# Editing a nanobody against a DUF86 domain-containing protein

The starting design was a 114-residue nanobody (VHH) set against a helical face of a DUF86 domain-containing protein from the unclassified Parcubacteria group. All structures here were computed, and every verdict on binding is a prediction drawn from a modelled interface rather than a measurement.

Target sequence: MPLDKESIQERIGKLSQIIKLLDQYKGESEEDFLVDFTINSAAQFNLIIGIEIIVDIGSHILNELYQVRPKEYQEVITALGEQEIISKEFAVENSDMPKFRNFVIHQYEDVDMKQVHAYLQKAPNVFRKFAEYFMDLLEKQA

Starting nanobody: DVQLQESGGGLVQAGGSLRLSCAASGSLDDAVAVGWWRQAPGKEREFVARIFESGSIKLADSVKGRFTISIDSAENTLALQMNRLKPEDTAVYYCFAFYSKDYWGQGTQVTVSS

Folding the sequences together gives this model.
């Protein structure tokens, strides 16, 4: 079954919009971020959505091209590295990305905004690299 | 809607050079990716070169070391410098820009004679 390129492209476009918002939010110091409830809530939400987009694209590619169907979010990132859709090194560095998403969702009353701010500092670049890897795959499927 | 217009195509002998240009009505700096594809007669459209929003550049293996891609932000144009041209580079070259969907130019013919 062929890859749904248009759906993937649309999701990459949305991920790009999220990345731009995260770039804006990461500009606050940790101290200001902790008490800026509008920005820290927006950052938390957009981080979660960005991770979900990456996992959704990754899962679709793995299923359609490689017949691999990971059951856990972490397994999606690892499998992308194993199939060389992303580099093995990048997969290892980011295998805990889905754990962050699960932490935020299950602990929303106890979310540590210091951890959110810390991940926010690296997330835009991480998400950009995923977007580029997915775009590279689409270019091969022309 | 973004409008893309290619120019700079033509007839050139093998070993020669051409510079393609693509003018855009929307900001190229705002695109997720911008680049070039080409289509030879009777063949499928193939990837040539791309600049990603991070500044990362990808070139097809067949053109590495010969083609250079760049954006002129002041003129809002995308360029493809093509050196050491071969007959197999003969194709219609299309500019593309990707924001949330693809936008394509009308194409410009490049013909490389032996």

Numbering runs sequentially along each chain and follows no antibody scheme. At the start, the binder's CDR2 faced an acidic stretch, with Arg50 forming salt bridges to target Glu132, Asp136 and Glu139, and Lys58 to the latter two. Binder Phe52 rested on target Ala131, Glu132 and Met135, while binder Glu53 hydrogen-bonded to target Ser16. From CDR3, Phe98 lay against target Gln9, Ile12 and Met135. Each design below was made from, and compared with, the best so far, called the incumbent. All edits were to the binder.

1. Incorporating Phe52Tyr was predicted to leave affinity about the same. The new hydroxyl hydrogen-bonded to target Asp136, but the ring left Ala131, and binder Arg50 lost its salt bridge to target Glu132. Gains and losses may have cancelled, and the starting design remained the incumbent.

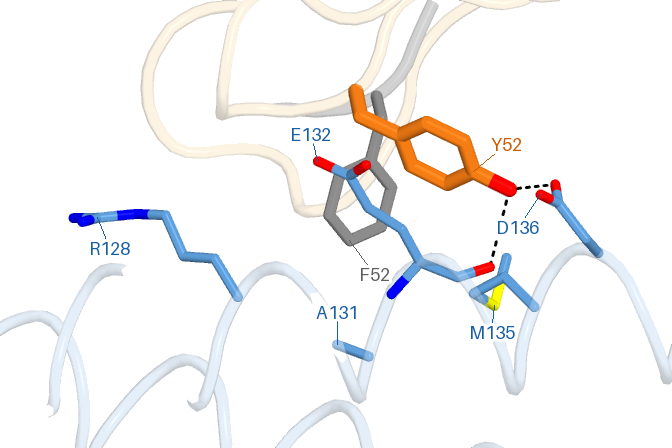
Phe52Tyr, with the old side chain gray, the new one orange, and target residues including Glu132, Met135 and Asp136 blue. Dashes in these pictures mark polar contacts in a single prediction; some don't hold up in repeat predictions, and the text doesn't count them.

2. With Asp30Glu/Glu53Ser, the binder's modelled hold on the target loosened. In CDR1, Asp30 had only grazed target Lys20, while binder Glu53 had bonded to target Ser16. Serine may be too short to keep that bond, but the variant could not be placed reliably, and neither edit was kept.

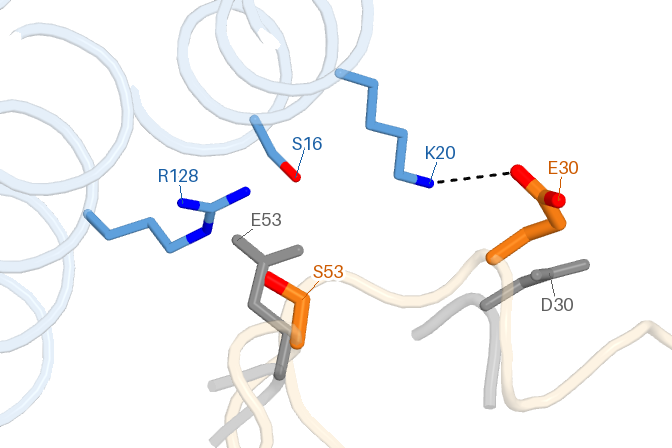
Asp30Glu/Glu53Ser beside target Ser16, Lys20 and Arg128.

3. With Phe52Tyr/Ser100Arg, predicted binding came out weaker than for the incumbent. Ser100 in CDR3 had skimmed target Gln9 and Glu10, and the new contacts were uncertain. Since Phe52Tyr alone had been neutral, suspicion fell on arginine, perhaps too bulky for this part of the loop.

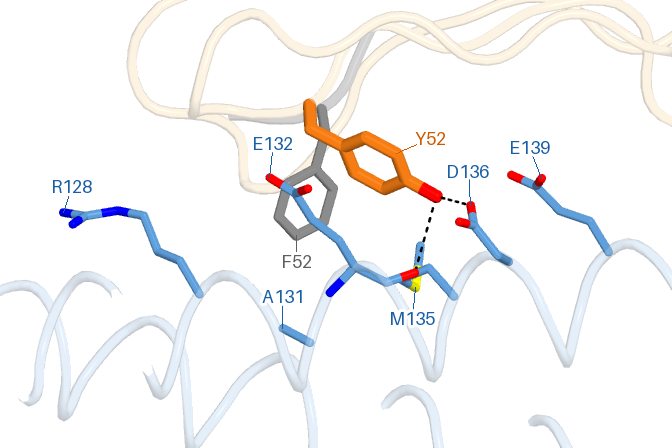
Phe52Tyr near target Glu132, Met135, Asp136 and Glu139.

4. Per the model, Ser100Gly/Tyr103Phe probably boosted affinity. In CDR3, Gly100 brushed target Gly13 as well as Gln9 and Glu10, and neither ring at binder position 103 made a lasting contact. The contacts did not explain the gain. Both edits were carried forward.

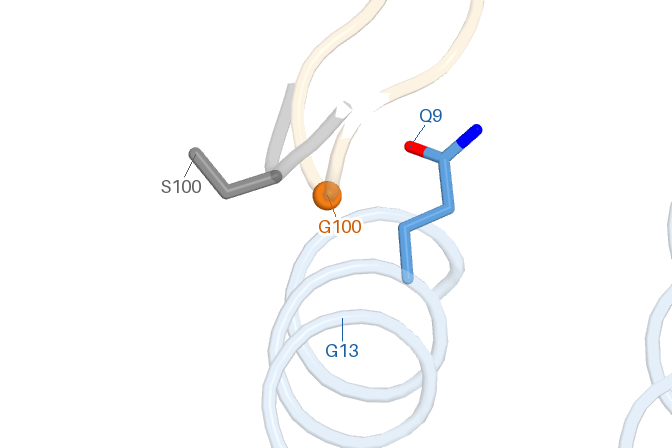
Ser100Gly next to target Gln9 and Gly13.

5. Phe52Tyr/Glu53Trp yielded a binder predicted to grip more firmly than the incumbent. Tyr52 again bonded to target Asp136. Where Glu53 had offered a hydrogen bond to target Ser16, Trp53 spread across Ser16, Ile19, Arg128, Ala131 and Glu132 and bonded to the Arg128 backbone. An indole can cover nonpolar surface while donating a hydrogen bond, and given design 1 it was the likelier contributor. This became the incumbent.

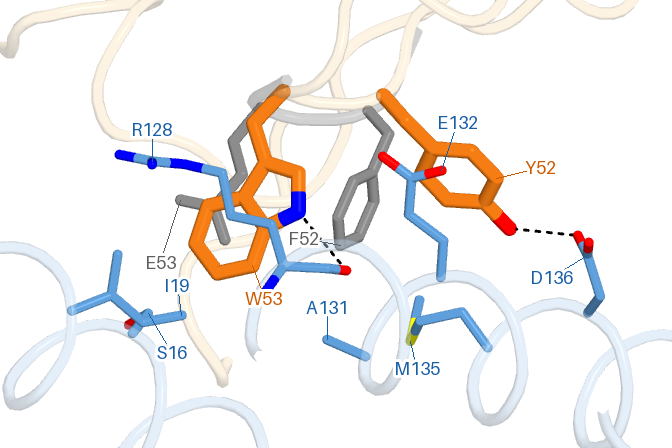
Phe52Tyr/Glu53Trp among target Ser16, Ile19, Arg128, Glu132 and Asp136.

6. Incorporating Asp30Tyr/Phe98Trp raised the predicted affinity. Tyr30 gave up the salt bridge that Asp30 had by then formed with target Lys20, instead lying along Ile19 and Lys20 and hydrogen-bonding to Asp23. Trp98 kept target Ile12 and Met135 and exchanged Gln9 for Leu138, a greasier setting suited to a large ring. Both edits went forward, though this comparison could not separate their effects.

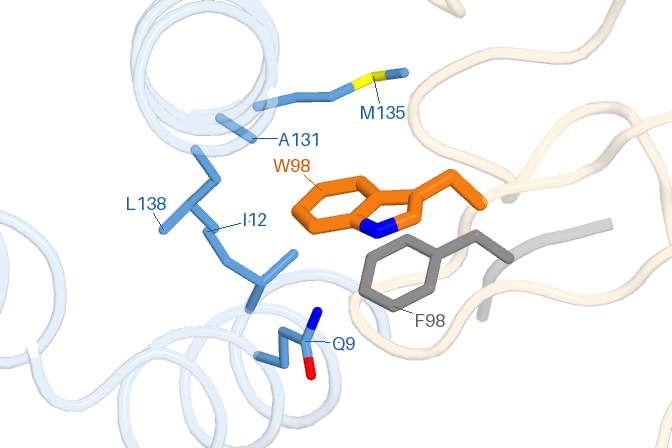
Phe98Trp with target Gln9, Ile12, Met135 and Leu138.

7. With Tyr52Lys/Tyr99Phe, the computed hold loosened sharply. Tyr52 had leaned on target Glu132 and Asp136, whereas Tyr99 in CDR3 had scarcely reached target Gln9, Ile12 and Gly13. Lysine might seem a match for the acidic patch, but it sacrificed the ring. With two edits and no dependable pose, that was only a possible cause.

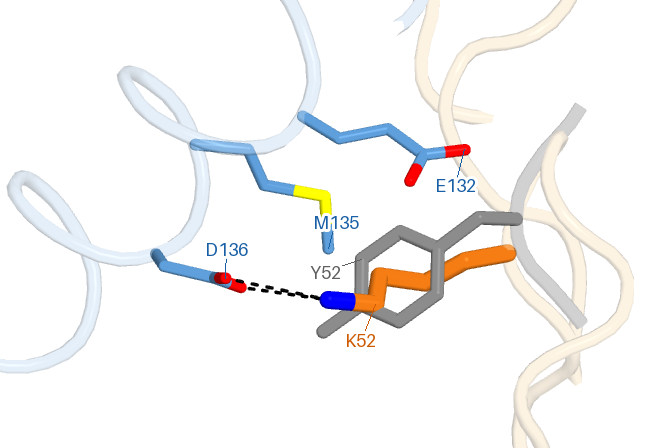
Tyr52Lys facing target Glu132, Met135 and Asp136.

8. With Tyr30Pro/Ala33Arg, modelled binding came out far weaker than for the incumbent. These CDR1 edits removed the ring lying on target Ile19 and Lys20 and put a long, charged side chain where alanine had met target Met135. No clear pose emerged, but proline could have distorted the loop, or arginine could have crowded a nonpolar contact.

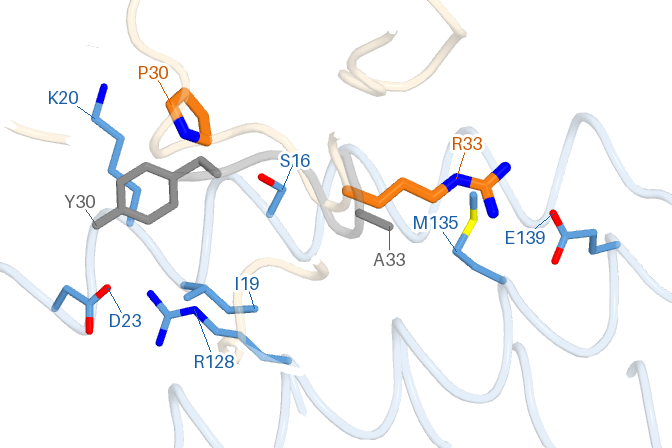
Tyr30Pro/Ala33Arg with target Ile19, Lys20, Asp23 and Met135.

9. Per the model, Tyr30Ser/Tyr52Phe probably lowered affinity a great deal. Serine was unlikely to match Tyr30's reach to target Ile19 and Asp23, and phenylalanine lacked the hydroxyl that had bonded to target Asp136. Either loss could have mattered, and the new arrangement was unresolved.

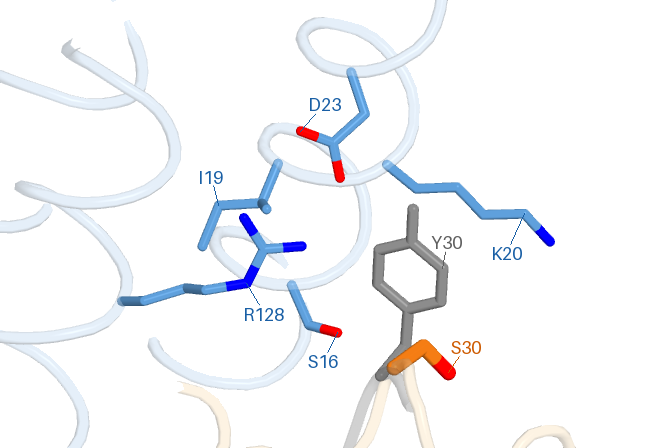
Tyr30Ser, laid onto the earlier design's pose, near target Ile19, Lys20 and Asp23.

10. Val32Tyr/Ala33Phe yielded a binder expected to grip far less firmly than the incumbent. In CDR1, Val32 had nestled against target Ala131, Glu132 and Met135, with its neighbour Ala33 also touching that methionine. Two aromatic rings plausibly overfilled the space, although there was no trustworthy pose to confirm it.

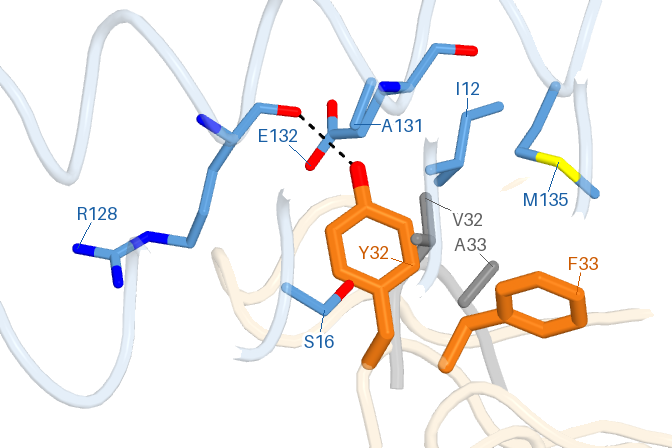
Val32Tyr/Ala33Phe beside target Ile12, Ala131, Glu132 and Met135.

11. Incorporating Tyr52Phe/Gly100Ser cut the predicted affinity steeply. Both edits restored starting residues. The first removed the hydroxyl bonded to target Asp136, and the second may have disturbed a backbone hydrogen bond that Gly100 now made with target Gln9. The variant's placement was too uncertain to say more.

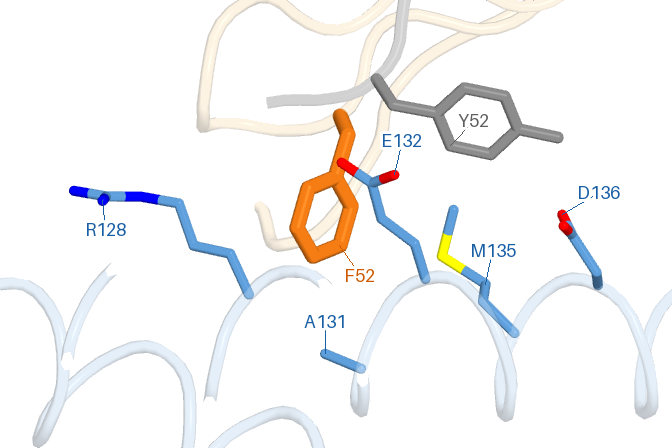
Tyr52Phe alongside target Glu132, Met135 and Asp136.

12. With Trp53Tyr/Ser54Met, the modelled hold loosened greatly. Trp53 had spanned the target from Ile19 to Arg128, and its CDR2 neighbour Ser54 had hydrogen-bonded to target Glu132. A smaller ring would presumably cover less, and methionine has no hydroxyl to offer, but the new contacts could not be established.

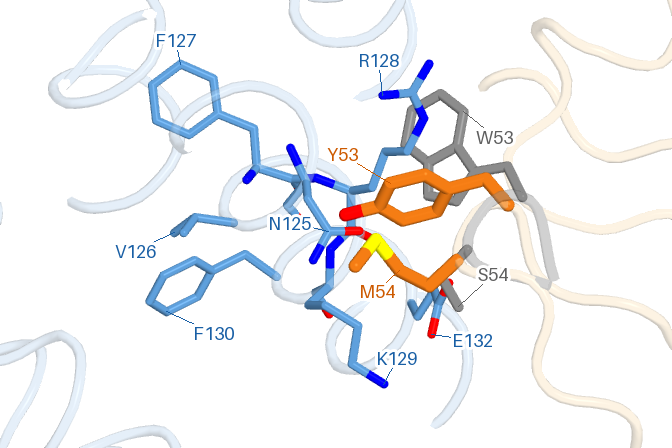
Trp53Tyr/Ser54Met, laid onto the earlier design's pose, by target Phe127, Arg128, Lys129 and Glu132.

13. With Tyr30Asp, predicted binding came out stronger than for the incumbent, which was still design 6. Aspartate traded the ring's contacts for a salt bridge to target Lys20 and a hydrogen bond to Ser16, while binder Trp53 additionally reached target Leu15. This new incumbent differed from design 5 only by Phe98Trp, so the tryptophan was beneficial without Tyr30 and had probably driven the gain in design 6.

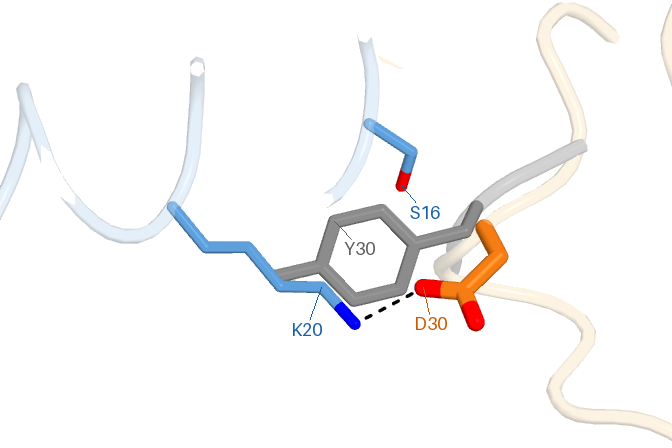
Tyr30Asp, with the old binder laid onto the new pose, beside target Ser16 and Lys20.

14. Per the model, Phe96Gly probably lowered affinity severely. This CDR3 ring had pressed on target Met135, and glycine made no persistent contact. Binder Asp30, Val32 and Trp53 also lost interactions with target Ser16, Ile12 and Leu15, respectively, suggesting that the ring helped seat the other loops. Phe96 stayed.

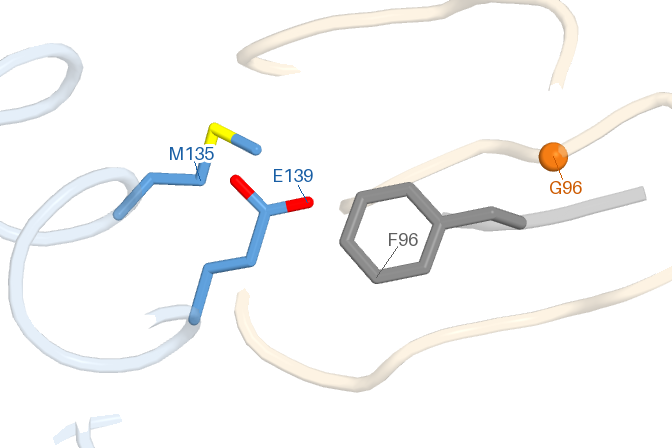
Phe96Gly near target Met135 and Glu139.

15. Gly100Lys/Phe103Pro yielded a binder predicted to grip far less firmly than the incumbent. Gly100 had lightly touched target Lys5, Ile8, Gln9 and Ile12, and binder Phe103 had come to rest on Gln9. Lysine could have brought unwanted bulk and charge near Lys5, while proline removed an aromatic ring and constrained the backbone. Without a reliable pose, both explanations remained conjecture.

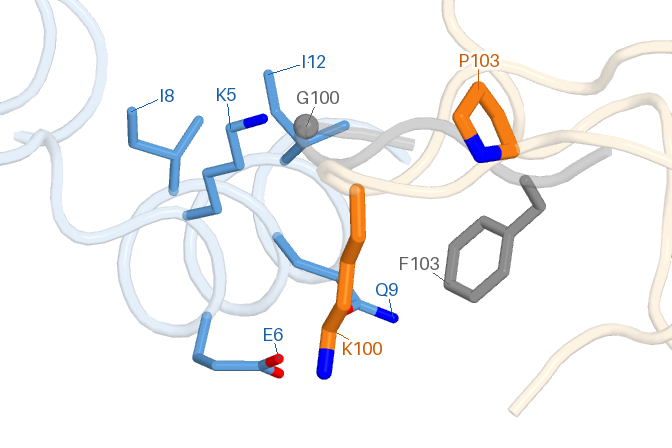
Gly100Lys/Phe103Pro, laid onto the earlier design's pose, with target Lys5, Glu6, Gln9 and Ile12.

16. Incorporating Arg50Trp/Tyr52Phe greatly reduced the computed affinity. Arg50 had formed salt bridges with target Asp136 and Glu139, and Tyr52 had hydrogen-bonded to that same aspartate. The variant's pose was unclear, but the edits likely deprived those carboxylates of polar partners. Neither was kept.

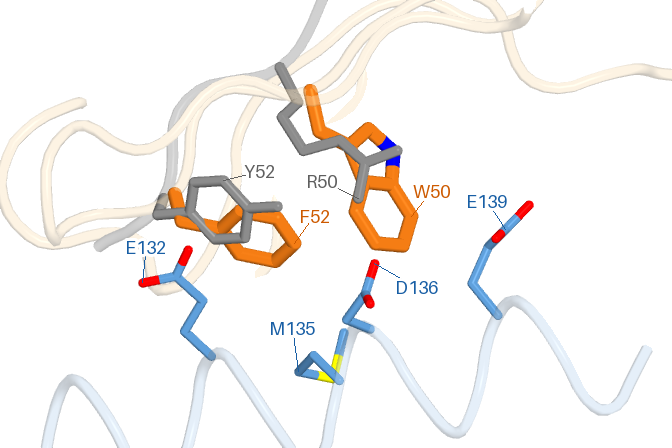
Arg50Trp/Tyr52Phe opposite target Glu132, Met135, Asp136 and Glu139.

The best overall was design 13, which carried Phe52Tyr/Glu53Trp/Phe98Trp/Ser100Gly/Tyr103Phe. It was predicted to bind far better than the start, with a confidently modelled interface.

Final nanobody: DVQLQESGGGLVQAGGSLRLSCAASGSLDDAVAVGWWRQAPGKEREFVARIYWSGSIKLADSVKGRFTISIDSAENTLALQMNRLKPEDTAVYYCFAWYGKDFWGQGTQVTVSS

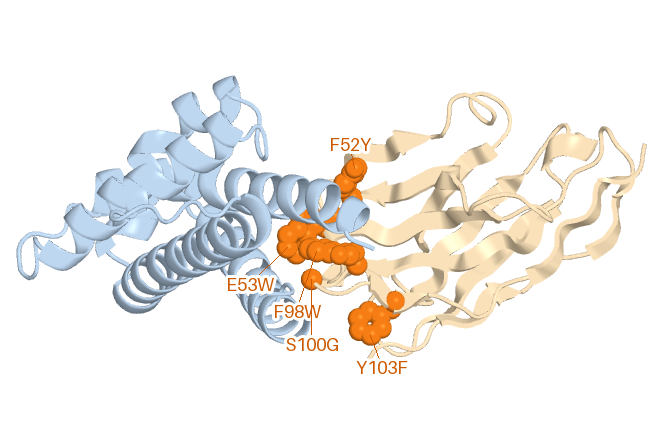
The whole final complex, with the target pale blue, the binder pale orange, and side chains that differ from the start as orange spheres.

For this target, the predictions favor aromatic side chains on the nonpolar parts of its helices: binder Trp98 on target Ile12, Met135 and Leu138, binder Phe96 on Met135, and binder Trp53 between target Ile19 and Arg128. The evidence is cleanest for positions 96 and 98, whose effects were isolated. Small residues appear to suit binder positions 32, 33 and 100, though these were only edited in pairs.

Around that core, the predictions favor polar partners. Binder Arg50, Tyr52 and Ser54 served the target's acidic Glu132, Asp136 and Glu139. Binder Asp30 paired with target Lys20 and outperformed tyrosine, while binder Lys101 and Asp102, never edited, paired with target Glu6 and Lys5, respectively.

The clearest thing to avoid is stripping the ring from binder position 96. More tentatively, the paired edits argue against bulk at 32, 33 or 100, proline at 30 or 103, and removing the hydrogen-bond donors that face the acidic stretch.